Interviewer: The target is a phage tail assembly protein from Marinobacter sp.: MTEDKKLILSTQKSIHKPIEIEIDGKTYQNRPLSRTTFDEVKKYEKDALKGDIEALYNQVQVLFGVPIEVLNKIDVRDINTLITYTMEQIFKSSAKTEKEKAEKNGSKPGQPSSA

The starting binder is a nanobody: QVQLQESGGGLVQPGGSLRLSCAASGSIPSNTILGWYRQAPGKQRELVAAILGLTWTYYADSVKGRFTISRDNAKNTVYLQMNSLKPEDTAVYYCTAHDLDTEVSYWGQGTQVTVSS

Co-folded model of the target and the binder:
């Protein structure tokens, strides 16, 4: 009988591939997308809704651990781009689309001789 | 647990506008991404727009500047304002909710948008 592998989890690092960003040659990765992380991000939600740009910067700092003094030098339109990128990566990493699977892995009917 | 109901689809001429609504019933956690996908006949489903919380937004390149996603927490509703519609926007539009805590995705049944002269 083969032994089943156990699932190994960590409070420090997700088993899912992290989202990476690079700012001035330095790489940052998101914290685990945990309830704790989102509770911290949520603290800024009302201010961000009211158009408080500082709140958006703070949410990015919480999620990626980029020092706020670094983020404060980034054009706000680039912060919005970073947020957009993050959103796209979260969707891809959390729930792979049938389109993405069909195009990459060849697991769907109508695929040419993939496997 | 979460049920999503789209409305606001229909037939419109090129250059026209439509506003889609998605009403959620049930509890939506704060770490839920709400979004809109679309699927045209014979094509793969594609992400159109998404919102996390109230202000983190994403738009596909094909709709940037024309579509706007927004959310009204008091009404538990997400909207997609679609302006300057083109024939290539013709698709079934689906409201989605992705709960980042549980990794569960919820989908509406879809609403048809047809852009035709």
């Amino acid at each position: 009988m083969t032994e089943d592998k156990k699932l190994i989890l960590s409070t420090q690092k997700s088993i899912h591939k992290p989202i990476e960003i690079e700012i001035d040659g330095k790489t940052y990765q998101n914290r685990p997308l945990s309830r704790t992380t989102f509770d911290e991000v949520k603290k800024y939600e009302k201010d961000a809704l009211k158009g408080d740009i500082e709140a958006l910067y703070n949410q990015v700092q919480v999620l990626f651990g980029v020092p706020i003094e670094v983020l404060n030098k980034i054009d706000v339109r680039d912060i919005n781009t970073l947020i957009t990128y993050t959103m796209e990566q979260i969707f891809k990493s959390s729930a792979k689309t049938e389109k993405e699977k069909a195009e990459k892995n060849g697991s769907k009917p109508g695929q040419p001789s993939s496997a | 647990q979460v049920q999503l109901q789209e409305s606001g689809g229909g037939l419109v001429q090129p250059g026209g506008s439509l506003r889609l609504s998605c009403a959620a019933s049930g509890s939506i956690p704060s770490n839920t991404i709400l979004g809109w996908y679309r699927q045209a006949p014979g094509k793969q489903r594609e992400l159109v727009a998404a919102i996390l919380g109230l202000t983190w937004t994403y738009y596909a390149d094909s709709v940037k500047g024309r579509f706007t996603i927004s959310r009204d927490n008091a009404k538990n509703t997400v909207y997609l304002q679609m302006n300057s519609l083109k024939p290539e926007d013709t698709a079934v539009y689906y409201c989605t909710a992705h709960d980042l805590d549980t990794e569960v995705s919820y989908w509406g049944q879809g609403t048809q948008v047809t852009v035709s002269s």

Where do they meet?

Designer: On a largely helical surface, where hydrophobic target residues such as Phe38, Met87 and Phe91 lie near charged ones such as Arg35 and Glu45. All three nanobody CDR loops take part, along with some framework. Every structure and outcome here is a prediction, untested by experiment. Numbering runs sequentially along each chain, without an antibody scheme.

Interviewer: The first candidate mutates the binder's CDR2 with Leu52Pro. The leucine rests against target Phe38 and Met87. What happens?

Designer: It underperforms the starting design in silico, and no reliable pose emerges. Proline restricts the backbone and removes an amide hydrogen, so it may distort the loop as well as give up leucine's hydrophobic reach.

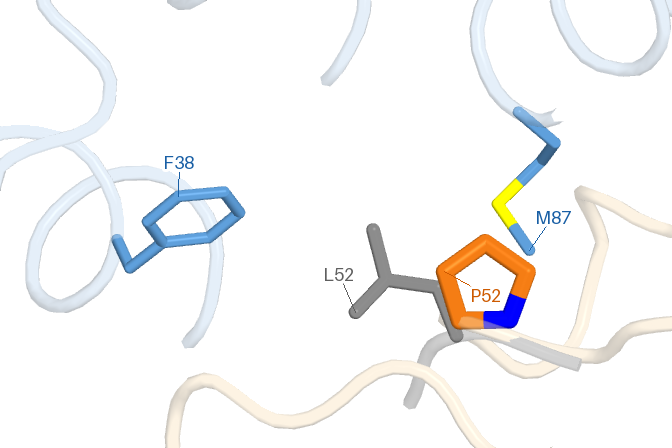
Leu52Pro is overlaid on the earlier pose near Phe38 and Met87, with the old side chain gray, the new one orange and target residues blue. Dashes in these pictures mark polar contacts in a single prediction; only those that persist from model to model count as bonds in the text.

Interviewer: What about Asp101Glu in CDR3, where the aspartate forms a salt bridge with target Arg35?

Designer: This outperforms the start in silico and becomes the best design so far. Glutamate keeps the bridge while the pose shifts. Binder Pro29 and Ser30 now meet target Arg35, and Ser30 trades target Lys42 for Phe38. The longer side chain may let CDR1 settle differently.

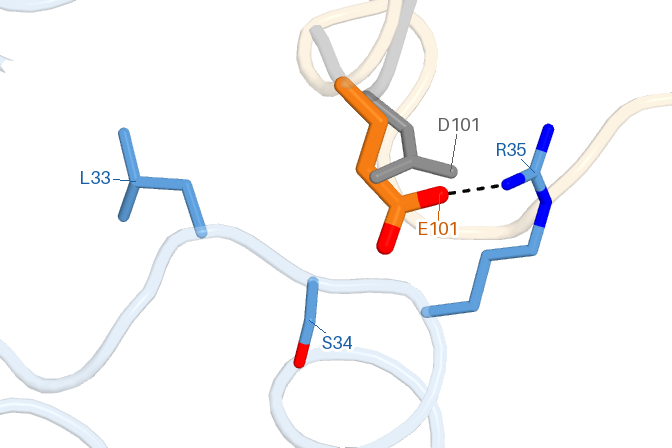
Asp101Glu is shown near target Leu33, Ser34 and Arg35, with the old binder overlaid on the new pose.

Interviewer: Next is Gly53Leu/Leu54Ala in CDR2. The glycine has no stable contact, and the leucine touches target Glu45.

Designer: In silico the pair outperforms the best design so far, and both are kept. Leu53 covers target Phe38, Val41 and Lys42, while Ala54 touches Glu45 and Leu49 and hydrogen-bonds to Glu45 through its backbone. Moving the bulk along one position plausibly fills unused surface, though neither mutation can be credited alone.

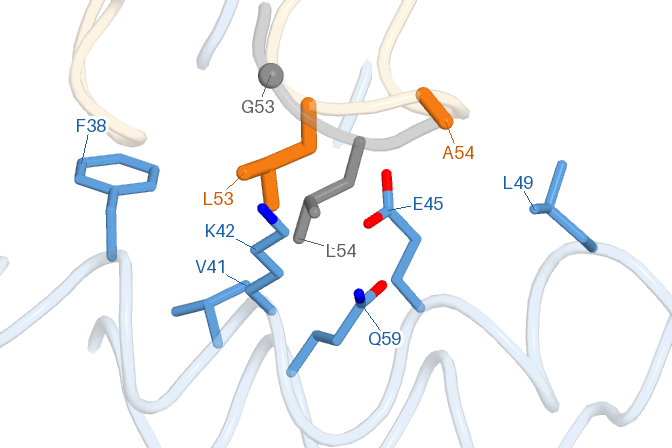
Gly53Leu/Leu54Ala is shown with target Phe38, Val41, Lys42, Glu45 and Leu49.

Interviewer: Then Leu53Asn/Trp56Tyr? Besides that leucine's contacts, the CDR2 tryptophan lies against target Gln59, Leu63, Ile83, Thr86 and Met87, and hydrogen-bonds to Gln59.

Designer: The candidate underperforms by a wide margin in silico, with no trustworthy pose to inspect. Both replacements are more polar, so the loop probably loses hydrophobic burial, but their shares cannot be separated.

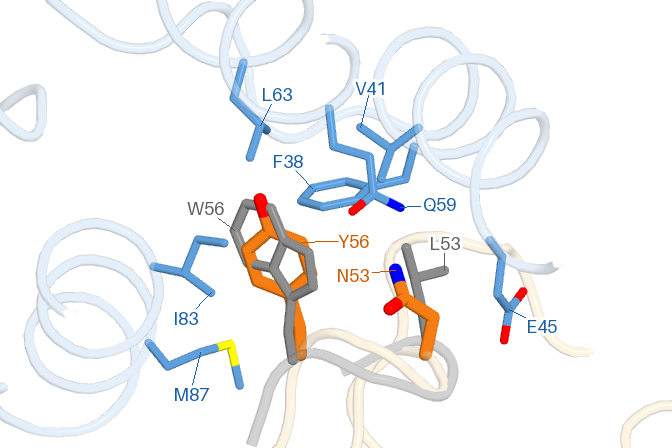
Leu53Asn/Trp56Tyr is shown among target Phe38, Val41, Gln59, Leu63, Ile83 and Met87.

Interviewer: In CDR3, Glu103 hydrogen-bonds to target His16. How does Glu103Asp fare?

Designer: It comes out about level in silico, so glutamate stays. Aspartate only grazes target Thr97 and Lys101, suggesting that the His16 bond contributes little.

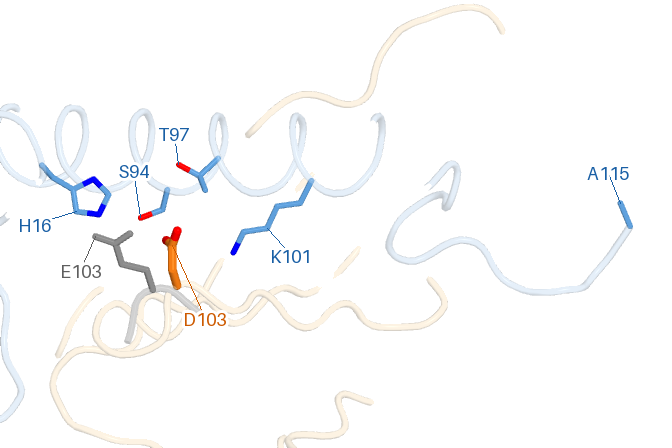
Glu103Asp is shown with target His16, Thr97 and Lys101.

Interviewer: And His98Phe, also in CDR3? The histidine only brushes target Ser94.

Designer: That outperforms the best design so far in silico and is carried forward. Phenylalanine lies against target Ser94, Thr97 and Glu98, and framework Tyr37 and Arg45 reach target Glu98 and Pro109. Some contacts lapse, including binder Trp56's hydrogen bond, but the larger, nonpolar ring seems to fit this helix more closely.

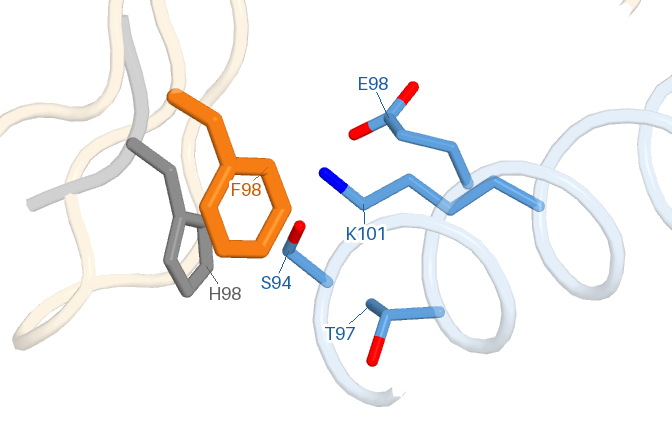
His98Phe is shown beside target Ser94, Thr97, Glu98 and Lys101.

Interviewer: Back in CDR2, Thr55 touches target Leu49. What does Thr55Ser do?

Designer: Serine outperforms threonine in silico and takes its place. It retains Leu49 and hydrogen-bonds to target Glu45 through both backbone and side chain, while binder Leu53 also reaches Glu45. Removing threonine's branch may let the loop approach that carboxylate.

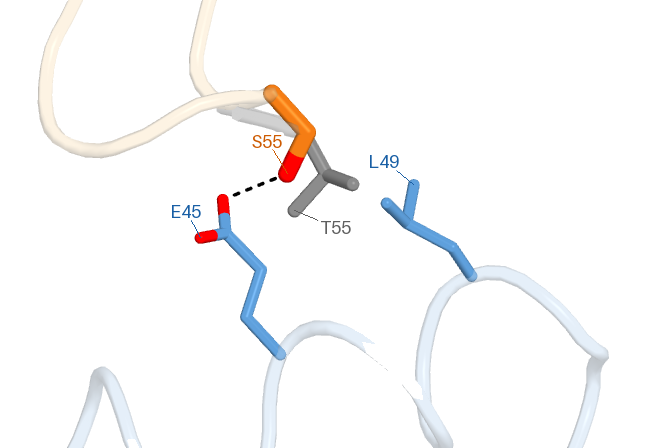
Thr55Ser is shown with target Glu45 and Leu49.

Interviewer: Consider Asn31Asp/Leu53Phe. In CDR1, Asn31 hydrogen-bonds to the backbone of target Leu33 and touches Ser34, Arg35 and Phe38. Leu53 spans target Phe38, Val41, Lys42 and Glu45.

Designer: In silico this underperforms badly. The pose moves, Asp31 retains only Phe38, Phe53 misses Glu45, and binder Ser30 loses its backbone partners on the target. Aspartate lacks asparagine's side-chain hydrogen-bond donor, which could loosen CDR1, although the bulkier ring could also drive the shift.

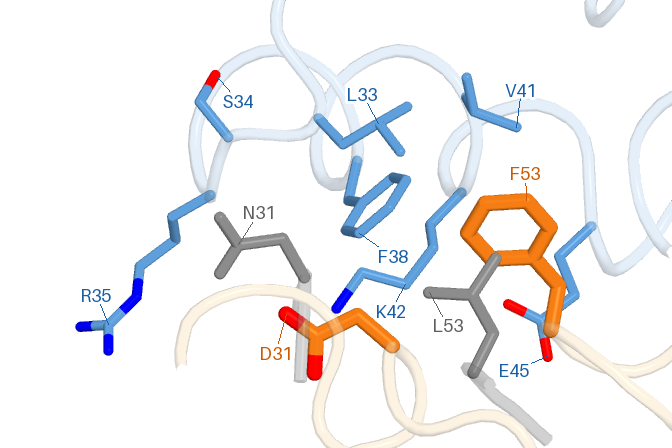
Asn31Asp/Leu53Phe is shown with target Leu33, Ser34, Arg35, Phe38, Val41, Lys42 and Glu45.

Interviewer: How about Ile33Leu/Ser55Asn? The CDR1 isoleucine touches target Phe91, and the serine has those Glu45 bonds and the Leu49 contact.

Designer: Together they outperform the best design so far in silico, and both stay. Binder Leu33 reaches target Ile90, while framework Tyr37 and Leu47 take up Phe91. Asn55 keeps Leu49 and exchanges the Glu45 bonds for one to Gln59. Either the repacking or the amide's longer reach could account for the gain.

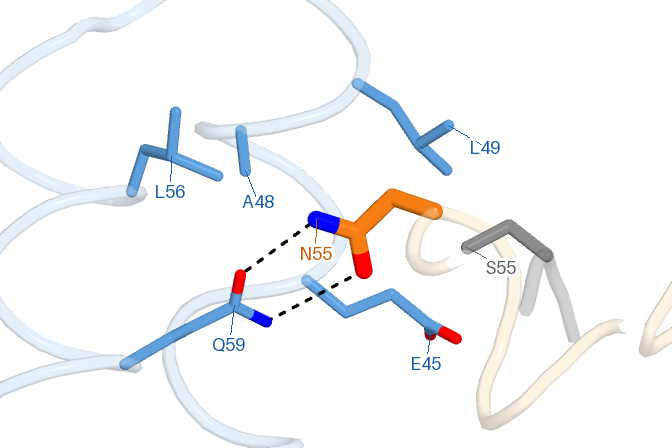
Ser55Asn is shown near target Glu45, Leu49 and Gln59.

Interviewer: Suppose that asparagine, touching target Leu49 and bonded to Gln59, changes through Asn55Asp.

Designer: The result heavily underperforms in silico. Aspartate preserves both contacts but places a negative charge close to target Glu45. Since the shape hardly changes, repulsion is the likely cause.

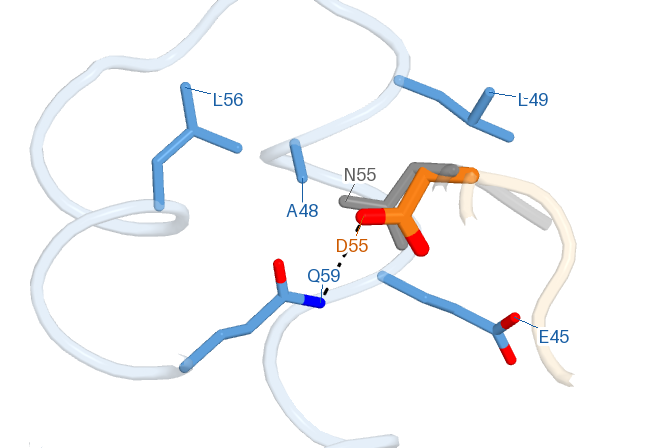
Asn55Asp is shown with target Glu45, Ala48, Leu49 and Gln59.

Interviewer: Now Ser30Trp/Val104Lys. The CDR1 serine touches target Phe38 and hydrogen-bonds to the backbone of Arg35 and Asp39 and to Asp39's side chain. The CDR3 valine barely reaches target Lys101.

Designer: It underperforms sharply in silico. Trp30 leans on target Arg35 and Lys42 without those bonds, binder Pro29 and Asn31 lose Arg35, and Lys104 finds no lasting partner. Tryptophan is probably too large here, though the lysine may contribute.

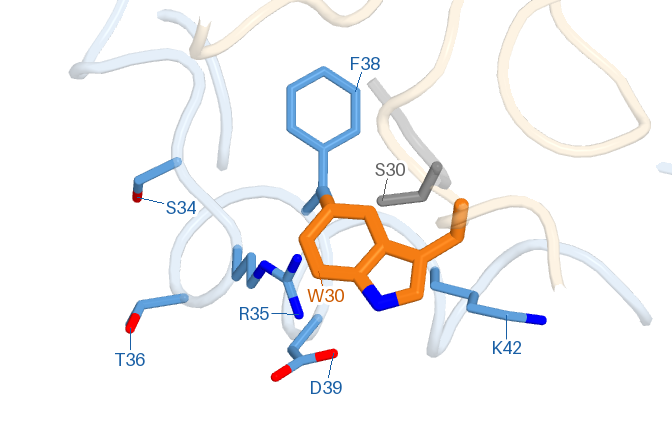
Ser30Trp is shown with target Arg35, Phe38, Asp39 and Lys42.

Interviewer: Next door, binder Pro29 rests on target Arg35. What of Pro29Gln?

Designer: The two are roughly tied in silico, and proline remains. Glutamine touches Arg35 too, so this contact apparently does not depend on the ring.

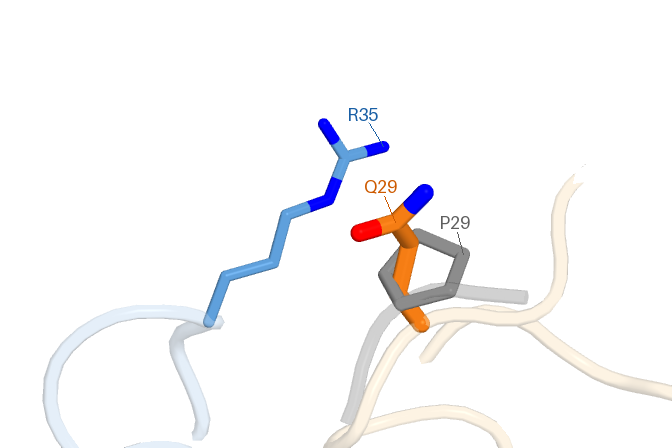
Pro29Gln is shown beside target Arg35.

Interviewer: Take Trp56Phe/Glu101Ser. Trp56 has its Gln59 bond and hydrophobic neighbors on the target, and Glu101 now touches target Ser34 and hydrogen-bonds to Arg35's backbone.

Designer: This pair underperforms in silico. Phe56 contacts target Val41, Gln59, Ile83 and Met87, but loses Leu63, Thr86 and the hydrogen bond. Ser101 merely skims target Leu33 and Ser34. Both side chains are smaller and give up a bond, so either could be responsible.

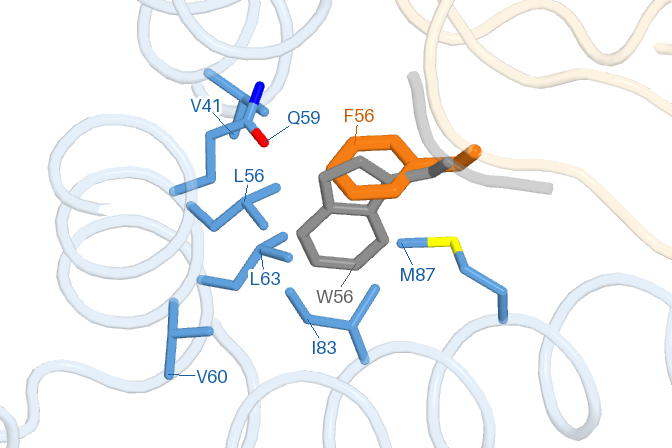
Trp56Phe is shown among target Val41, Gln59, Leu63, Ile83 and Met87.

Interviewer: And Trp56Ile alone, replacing the same contacts from target Gln59 to Met87?

Designer: Isoleucine underperforms tryptophan severely in silico. Of those partners, it holds only Met87. Hydrophobicity alone seems insufficient: the site appears to need the indole's broad face, and perhaps its hydrogen-bond donor.

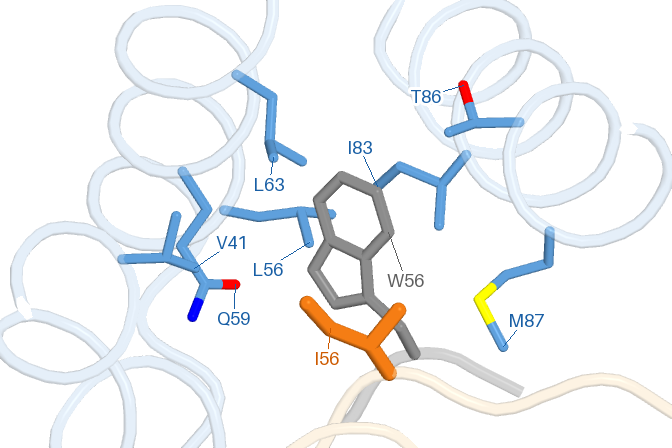
Trp56Ile is shown with target Gln59, Leu63, Ile83, Thr86 and Met87.

Interviewer: What about Leu33Tyr/Tyr106Trp? Binder Leu33 touches target Ile90, and Tyr106 in CDR3 has no persistent contact.

Designer: In silico, it underperforms the best design so far. Tyr33 leaves Ile90 for target Phe91 and Ser94, hydrogen-bonding to the latter, while binder Tyr37 loses Phe91. Trp106 still makes no steady contact. The new tyrosine may disturb nearby packing, but an indirect effect from Trp106 remains possible.

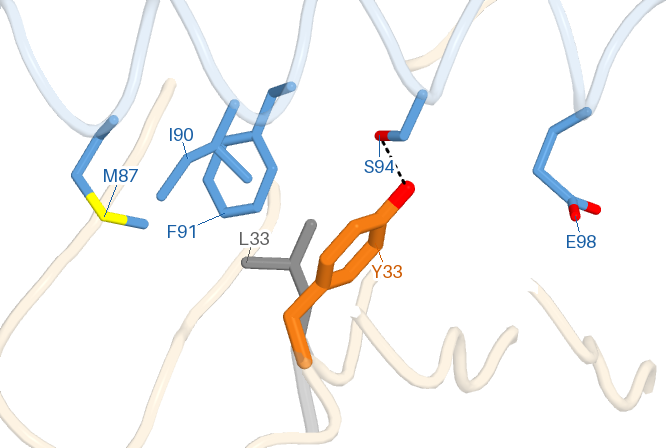
Leu33Tyr is shown with target Ile90, Phe91 and Ser94.

Interviewer: Ser105 in CDR3 hydrogen-bonds to target Glu98. How does Ser105Gln compare?

Designer: Glutamine underperforms serine in silico. It scarcely meets target Ser94 and Glu98, and binder Phe98 loses Glu98 as well. A short hydroxyl side chain seems better placed for this bond.

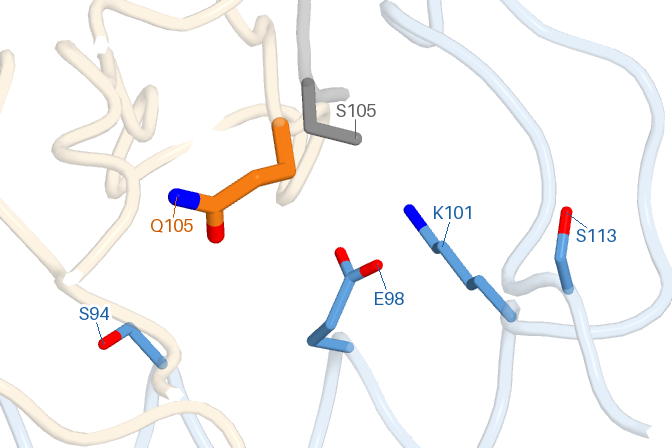
Ser105Gln is shown near target Ser94, Glu98 and Lys101.

Interviewer: And Leu33Ile/Ser105Asp, changing the residues that meet target Ile90 and Glu98?

Designer: That candidate underperforms by a large margin in silico. Ile33 still touches Ile90, but Asp105 puts an acid beside Glu98 where a hydrogen bond used to be. Repulsion is the likelier explanation, although the isoleucine may share in the loss.

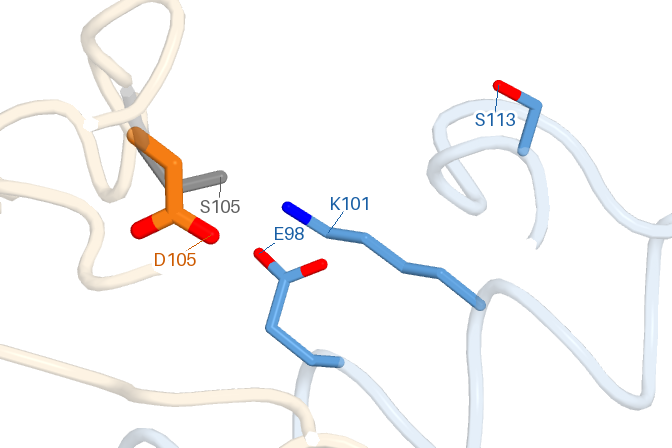
Ser105Asp is shown near target Glu98 and Lys101.

Interviewer: In CDR2, Ile51 has only slight contact with target Met87, while Tyr58 covers Thr84, Met87, Glu88 and Phe91. What comes of Ile51Pro/Tyr58Met?

Designer: It greatly underperforms in silico. The pose shifts, Pro51 has no stable contact, and Met58 keeps Met87, Glu88 and Phe91 but loses Thr84. Binder Ser30 also comes off target Phe38. Proline may bend the backbone unfavorably, or the missing aromatic ring may matter.

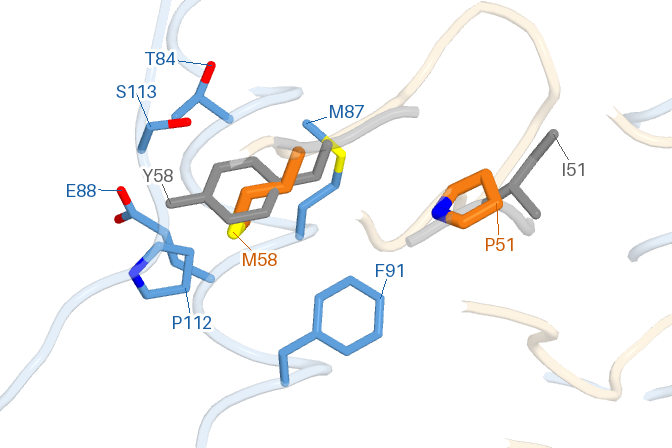
Ile51Pro/Tyr58Met is shown near target Thr84, Met87, Glu88 and Phe91, with the old binder overlaid on the new pose.

Interviewer: Which design is best overall?

Designer: The one carrying Ile33Leu/Gly53Leu/Leu54Ala/Thr55Asn/His98Phe/Asp101Glu. It far outperforms the start in silico, with a confidently predicted interface. Its sequence is: QVQLQESGGGLVQPGGSLRLSCAASGSIPSNTLLGWYRQAPGKQRELVAAILLANWTYYADSVKGRFTISRDNAKNTVYLQMNSLKPEDTAVYYCTAFDLETEVSYWGQGTQVTVSS

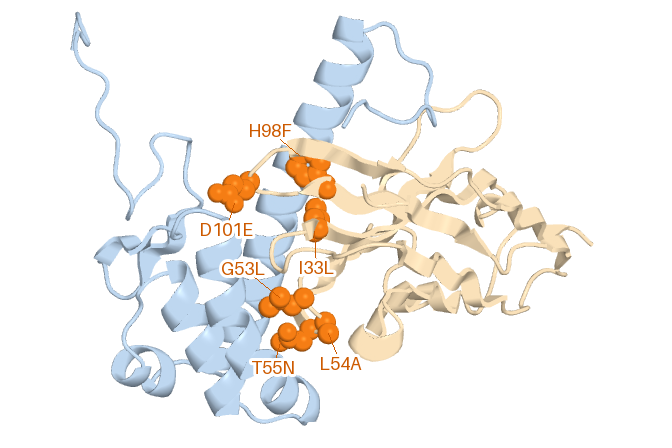
The final complex is shown with the target pale blue, the binder pale orange and side chains that differ from the start as orange spheres.

Interviewer: So what does this target want from a binder?

Designer: The predictions favor a hydrophobic CDR2 core. Binder Trp56 spans target Leu63, Ile83 and Met87 while bonding to Gln59, leucines at 52 and 53 cover target Phe38, and Tyr58 lies across Met87 and Phe91. Binder Leu33 meets target Ile90, framework Tyr37 and Leu47 cover Phe91, and phenylalanine at 98 suits the helix around target Thr97.

Around that core, they favor compact, neutral hydrogen-bonding groups: binder Ser30 and Asn31 along the target's backbone from Leu33 to Asp39, Asn55 at Gln59, and Ser105 at Glu98. Alanine at 54 offers its backbone to target Glu45, and glutamate at 101 reaches toward Arg35. Binder positions 29 and 103 tolerate the substitutions tried.

The predictions disfavor acids facing target Glu45 or Glu98, smaller replacements for Trp56, and proline at 52. With less certainty, because they come paired with other mutations, they also argue against proline at 51 and large aromatic side chains at binder positions 30, 33 and 53.